A leucine on an exposed strand sits in the middle of this binding site, offering a partner both its greasy side chain and its backbone. It belongs to human microtubule-associated protein 1 light chain 3 gamma (LC3C), an autophagy protein.

Target sequence: MPPPQKIPSVRPFKQRKSLAIRQEEVAGIRAKFPNKIPVVVERYPRETFLPPLDKTKFLVPQELTMTQFLSIIRSRMVLRATEAFYLLVNNKSLVSMSATMAEIYRDYKDEDGFVYMTYASQETFG

Starting nanobody: EVQLVESGGGLVQPGGSLRLSCAASGFTISSYYMSWVRQAPGKGLEWIGRISTSGSTKYNPSLKSLVTISRDNSKNTLYLQMNSLRAEDTATYYCAREEYDEEYPIPNAMDYWGQGTTVTVSS

A model of the two together, with the target as the first chain:
């Protein structure tokens, strides 16, 4: 029986697509949904416990809180009630759970126009 | 102005059937995903189902056998048919317009809601 394998991960979105392509994607999103915030949610690179999400890109309302978004992300994983995870903004920052997506967008948006988050089973990595 | 107005609620006996209507104005109902949601007294919102722009439907698995969503594009009206009603189906029923994108999930996608119509199931 072969050893357990990591699911072959696709490289992070920023590494797969150029800045120009990512900006063009955001421009298309903005034309269709001008009041939504585009968010990329990816598994932390060293994460081995949490399952992959079925979707990695989301369009979220500006008033959505981090508490609400974490709950949405959790519902898309198959986790036991006692299992927890963290959302990090820009792969390193824990933000207030009461922060809205509008506030996070203002403070953390990437130059391409996306907000980037990673999910992890451990609060601190390396 | 986008408006959604639900009607057809009322008192019904257990085992009965009821058809709710949702009249839309200010937009073409067939150009959007449309949803039914309910709220029982003292409870949270419960999603019932959705009809796509093409007319295909998807339902809450726990309610799937009890409900049917349809629309009449000529009347710009959404319908919810409910059968075999029970006391636990007592709730306020809302229709909502839903933003949808095939590629990007949109949490909390319902941008316009009606005021609701109340269904009471009691013997």
């Amino acid at each position: 029986m072969p050893p357990p394998q990591k699911i072959p991960s696709v490289r992070p979105f920023k590494q797969r697509k150029s800045l120009a392509i990512r900006q063009e994607e955001v421009a298309g999103i903005r034309a269709k949904f001008p009041n939504k915030i585009p968010v990329v949610v990816e598994r932390y690179p060293r994460e081995t416990f949490l399952p992959p999400l079925d979707k990695t890109k989301f369009l979220v309302p500006q008033e959505l809180t981090m508490t609400q978004f974490l709950s949405i992300i959790r519902s898309r994983m198959v986790l036991r009630a006692t299992e927890a995870f963290y959302l990090l903004v820009n792969n390193k920052s824990l933000v207030s759970m009461s922060a809205t997506m509008a506030e996070i967008y203002r403070d953390y948006k990437d130059e391409d126009g996306f907000v980037y988050m990673t999910y992890a089973s451990q609060e601190t990595f390396g | 102005e986008v408006q959604l107005v639900e009607s057809g609620g009322g008192l019904v006996q257990p085992g009965g059937s009821l058809r709710l209507s949702c009249a839309a104005s200010g937009f073409t109902i067939s150009s959007y995903y449309m949803s039914w949601v309910r709220q029982a007294p003292g409870k949270g919102l419960e999603w019932i189902g959705r009809i796509s722009t093409s007319g295909s439907t998807k339902y809450n698995p726990s309610l799937k056998s009890l409900v049917t969503i349809s629309r009449d594009n000529s009347k710009n009206t959404l319908y919810l048919q409910m059968n075999s009603l029970r006391a636990e189906d007592t709730a306020t029923y809302y229709c909502a317009r839903e933003e949808y994108d095939e590629e990007y999930p949109i949490p909390n996608a319902m941008d316009y809601w009606g005021q609701g119509t109340t269904v009471t199931v009691s013997s």

The structures here are computed, so read every effect on binding as a prediction rather than a measurement. Residues are numbered sequentially along each chain, without an antibody numbering scheme.

The nanobody reaches the target with its CDR3 loop, where all the swaps fall. Binder P105 pairs its backbone with that central leucine, target L59, while binder Y104, I106 and P107 cover nonpolar surface nearby. Binder E99 and D101 form salt bridges with target K36 and K32, respectively. Each step builds on the best design so far.

The variant with I to F at position 106 is predicted to bind far worse. Isoleucine rests against target F33 and L59, whereas phenylalanine leaves the binder without a reliable placement. The ring may be too bulky for that spot.

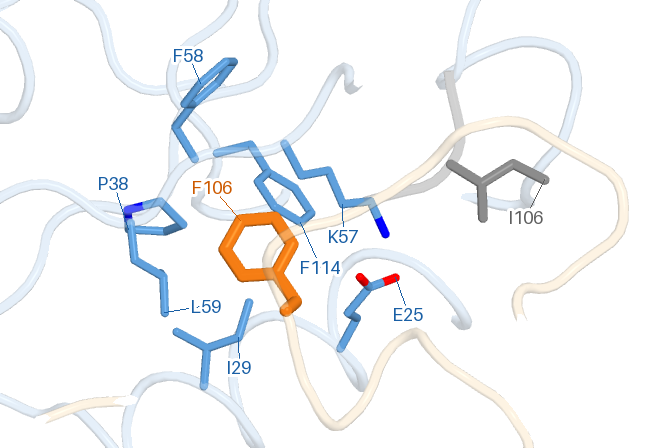
I to F at 106, with the old binder overlaid on the new pose: old side chain gray, new one orange, and target residues, including I29, L59 and F114, blue. Throughout, dashed lines are the polar contacts of just the one model drawn; a bond that most other predictions lack is treated as absent in the text.

With E to Y at position 99, predicted binding strength shrinks sharply. The salt bridge to target K36 is gone, and no trustworthy pose emerges. This swap alone cannot separate losing the charge from adding a large ring.

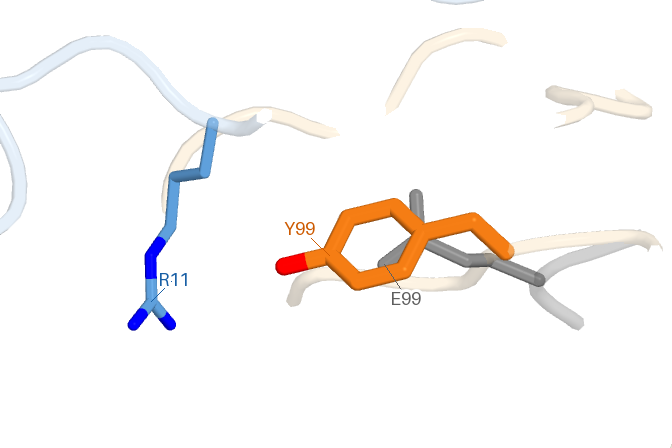
E to Y at 99, with the old binder overlaid on the new pose near target R11.

Should Y to L at position 100 be adopted, the target is expected to be held much more weakly. The tyrosine only grazes target F33, yet with leucine the pose becomes uncertain. The contacts don't explain so large a loss.

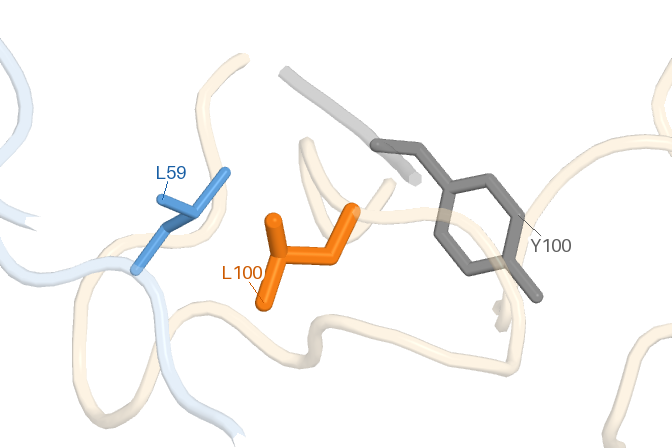
Y to L at 100, shown with target L59.

For the binder carrying E to Q at position 102, modelled association is strongly disfavored. Glutamate merely brushes target K55, but its neutral counterpart yields no convincing complex. Longer-range attraction to that lysine might matter.

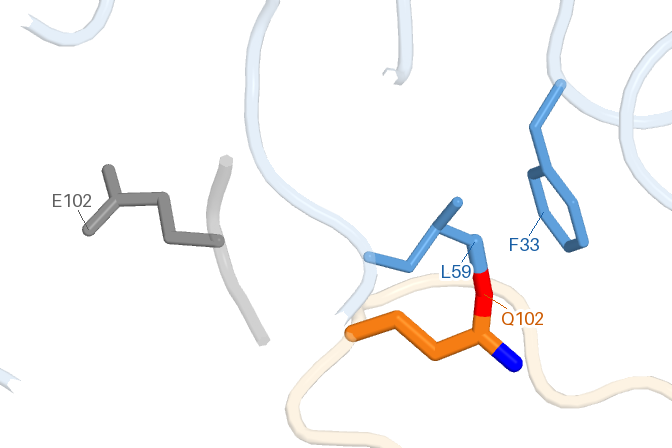
E to Q at 102, with the old binder overlaid on the new pose beside target F33 and L59.

Carrying P to F at position 107, the binder is predicted to bind about like the best design so far. Proline touches target V60 and I72. Phenylalanine also reaches target F58 and F69, and its backbone hydrogen-bonds to K36 and L59. Neighboring contacts shift too, but the extra touching brings no clear gain, so proline stays.

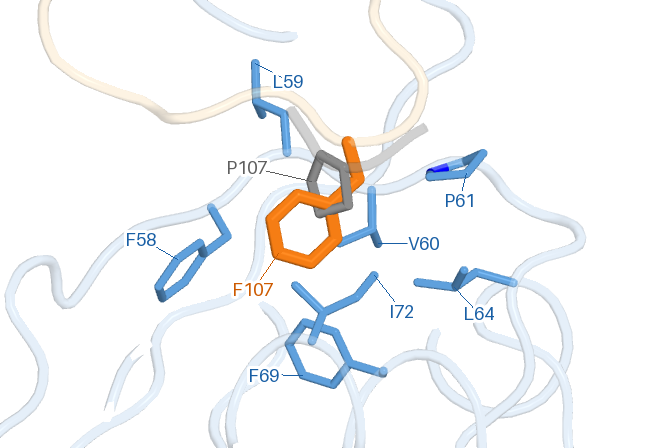
P to F at 107, among target F58, V60, F69 and I72.

The variant with Y to D at position 104 binds far worse in the model. Tyrosine hydrogen-bonds to target E25 and lies against I29, K57 and L59, while aspartate gives no dependable pose. A short acid probably covers little of that surface and may repel E25.

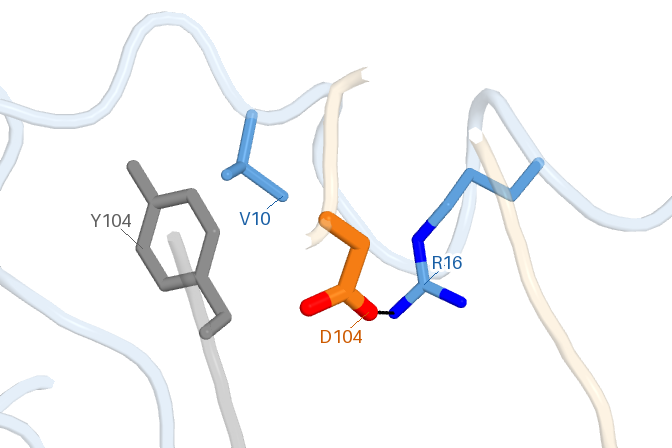
Y to D at 104, with the old binder overlaid on the new pose near target V10 and R16.

With E to W at position 102, computed binding strength drops steeply. A glancing contact with target K55 gives way to an unsettled pose. Both replacements here remove the charge, which may be the cause, though loop shape could also matter.

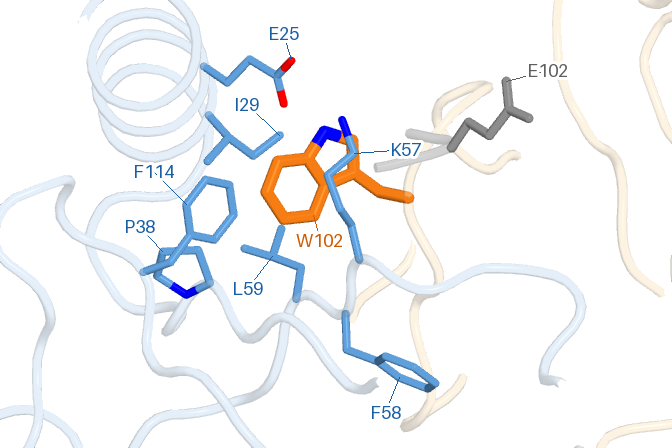
E to W at 102, with the old binder overlaid on the new pose beside target E25, K57 and F58.

Should Y to A at position 104 be adopted, the predicted grip will be far weaker. Alanine gives up the bond to target E25 and the ring against I29, K57 and L59, and the binder cannot be placed reliably. Since no charge is added, losing tyrosine itself seems to be enough.

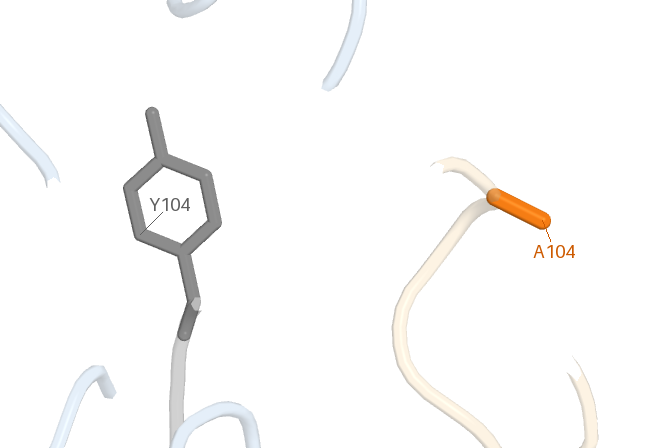
Y to A at 104, with the old binder overlaid on the new pose and no target residue close enough to draw.

For the binder carrying N to V at position 108, predicted association is heavily disfavored. Asparagine just skims target P61 and L64, and valine leaves the pose in doubt. Those light contacts offer no explanation, but branched valine may suit the loop's backbone poorly.

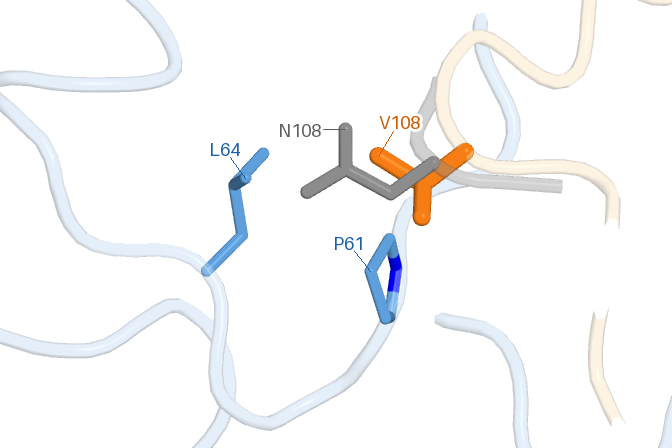
N to V at 108, beside target P61 and L64.

Carrying P to I at position 107, the binder is predicted to bind better. Isoleucine keeps target V60 and I72, adds F58, P61 and L64, and makes a backbone hydrogen bond with L59. Unlike proline, it has a backbone NH to donate. Phenylalanine makes that bond too, so side-chain fit probably contributes. This swap is carried forward.

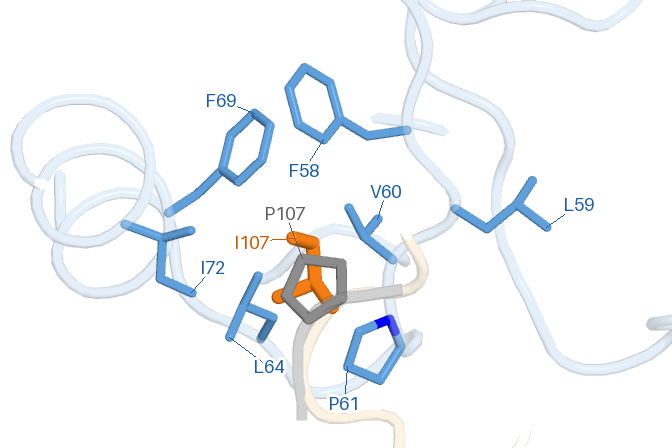
P to I at 107, among target V60, P61, L64 and I72.

The variant adding E to L at position 99 binds better in the model. Glutamate by now touches target F33 as well as bridging to K36, and leucine keeps only the F33 contact. Meanwhile, binder Y104 gains target F58 and F114, and binder I107 loses F58. A compact nonpolar group seems to suit F33 where bulky tyrosine may not fit. Leucine joins the best design so far.

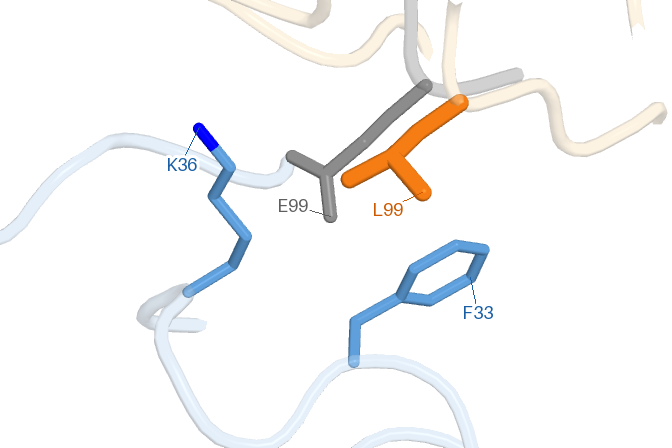
E to L at 99, beside target F33 and K36.

With P to W at position 105, predicted binding strength probably shrinks. Tryptophan retains proline's contacts with target K55, F58, L59 and R76, and adds hydrogen bonds to D54 and K57. Elsewhere, binder E103 and I106 lose some packing. Proline's rigidity may be worth more than the new bonds, and it stays.

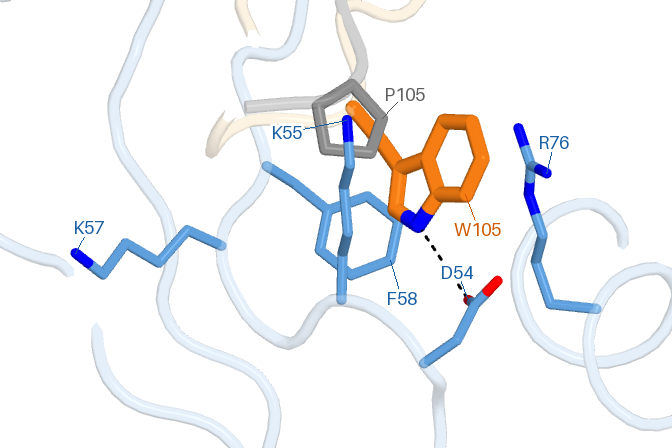
P to W at 105, among target D54, K55, K57, F58 and R76.

Should E to W at position 103 be adopted, the target is expected to be held far more loosely. Glutamate sits near the like-charged target E25 but now forms a salt bridge with K57. Tryptophan produces no credible pose, suggesting that the bridge matters or the ring is too big.

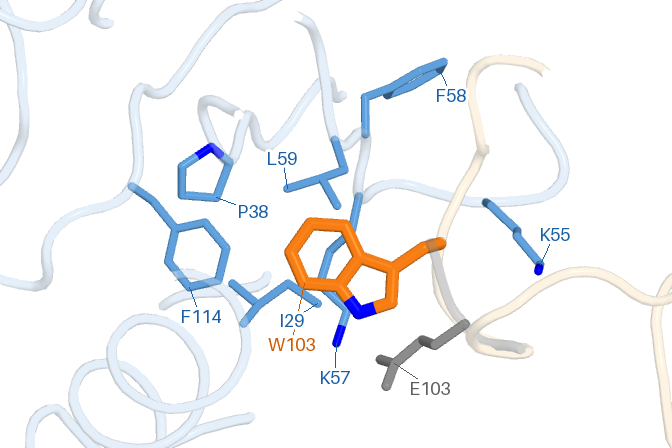
E to W at 103, shown with target K55, K57 and F58.

For the binder carrying D to W at position 101, computed association is strongly disfavored. Aspartate pairs with target K32 and leans on F33, while the tryptophan variant has no well-defined placement. The double ring may crowd this edge of the site.

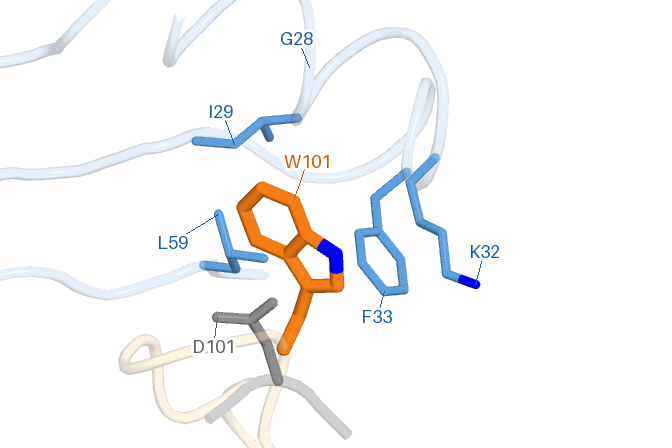
D to W at 101, near target I29, K32 and F33.

Carrying I to W at position 107, the binder is predicted to bind far worse than the best design so far. Isoleucine nestles among target V60, P61, L64 and I72, with backbone hydrogen bonds to K36 and L59. With tryptophan, the model cannot settle on a pose. A space that tolerates phenylalanine may be too small for the larger ring system, so isoleucine stays.

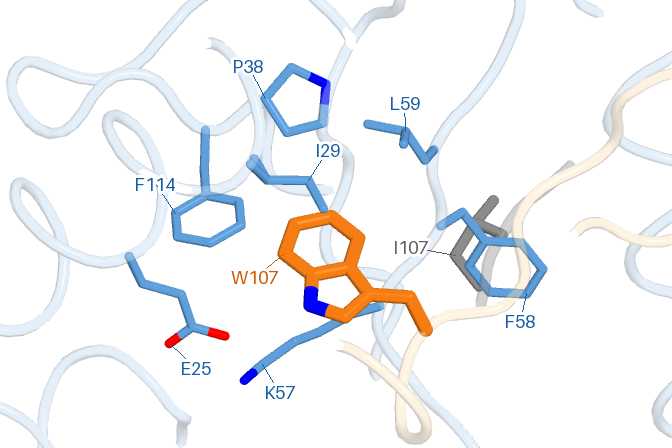
I to W at 107, with the old binder overlaid on the new pose beside target I29, K57, L59 and F114.

The variant with D to H at position 101 is predicted to bind better. Histidine gives up the salt bridge to target K32, keeps F33 and gains I29. The charge appears dispensable when a modest ring extends the packing. This swap is kept.

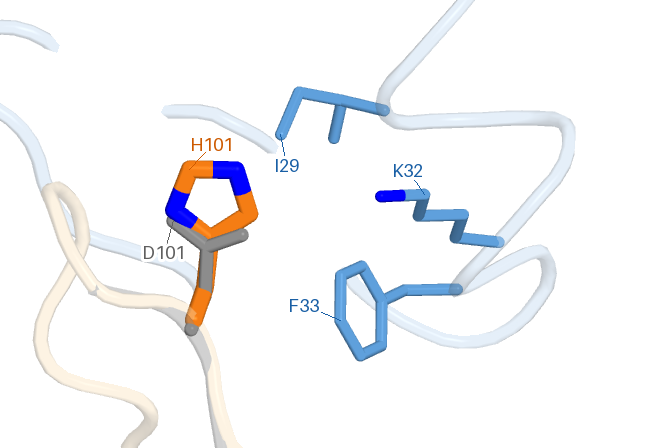
D to H at 101, beside target I29, K32 and F33.

With L to M at position 99, predicted binding strength shrinks. Methionine keeps leucine's contact with target F33 and also reaches K36. Its flexible chain may cost more to hold still than that contact repays, so leucine remains.

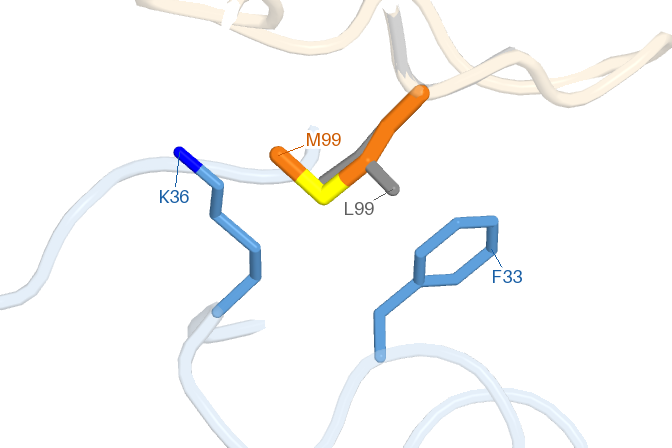
L to M at 99, beside target F33 and K36.

The best design overall combines P to I at position 107, E to L at position 99 and D to H at position 101. It is predicted to bind far better than the start, with moderate confidence in the modelled interface.

Final sequence: EVQLVESGGGLVQPGGSLRLSCAASGFTISSYYMSWVRQAPGKGLEWIGRISTSGSTKYNPSLKSLVTISRDNSKNTLYLQMNSLRAEDTATYYCARELYHEEYPIINAMDYWGQGTTVTVSS

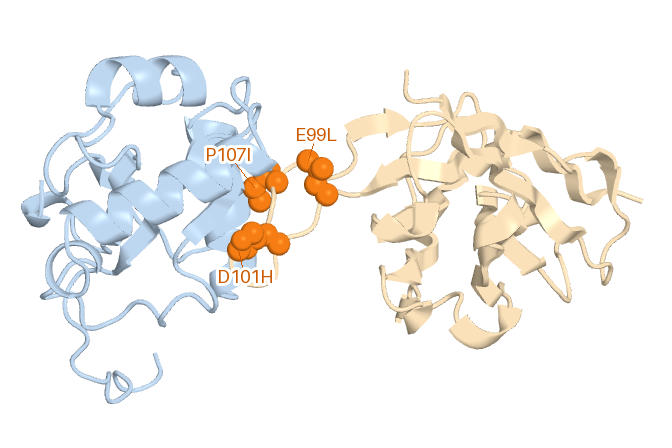
The whole final complex, with the target pale blue, the binder pale orange and the changed side chains as orange spheres.

The predictions favor a CDR3 that pairs its backbone with target L59 and surrounds it with well-fitted side chains. On the binder, that means tyrosine at 104 for packing and a hydrogen bond, probably proline at 105, and isoleucines at 106 and 107. Beside target F33, leucine at 99 and histidine at 101 are preferred to the original acids. The models also favor keeping binder Y100, E102, E103 and N108, even where their contacts look light. Above all, they discourage adding large aromatic rings, which bring no predicted gain anywhere they are tried.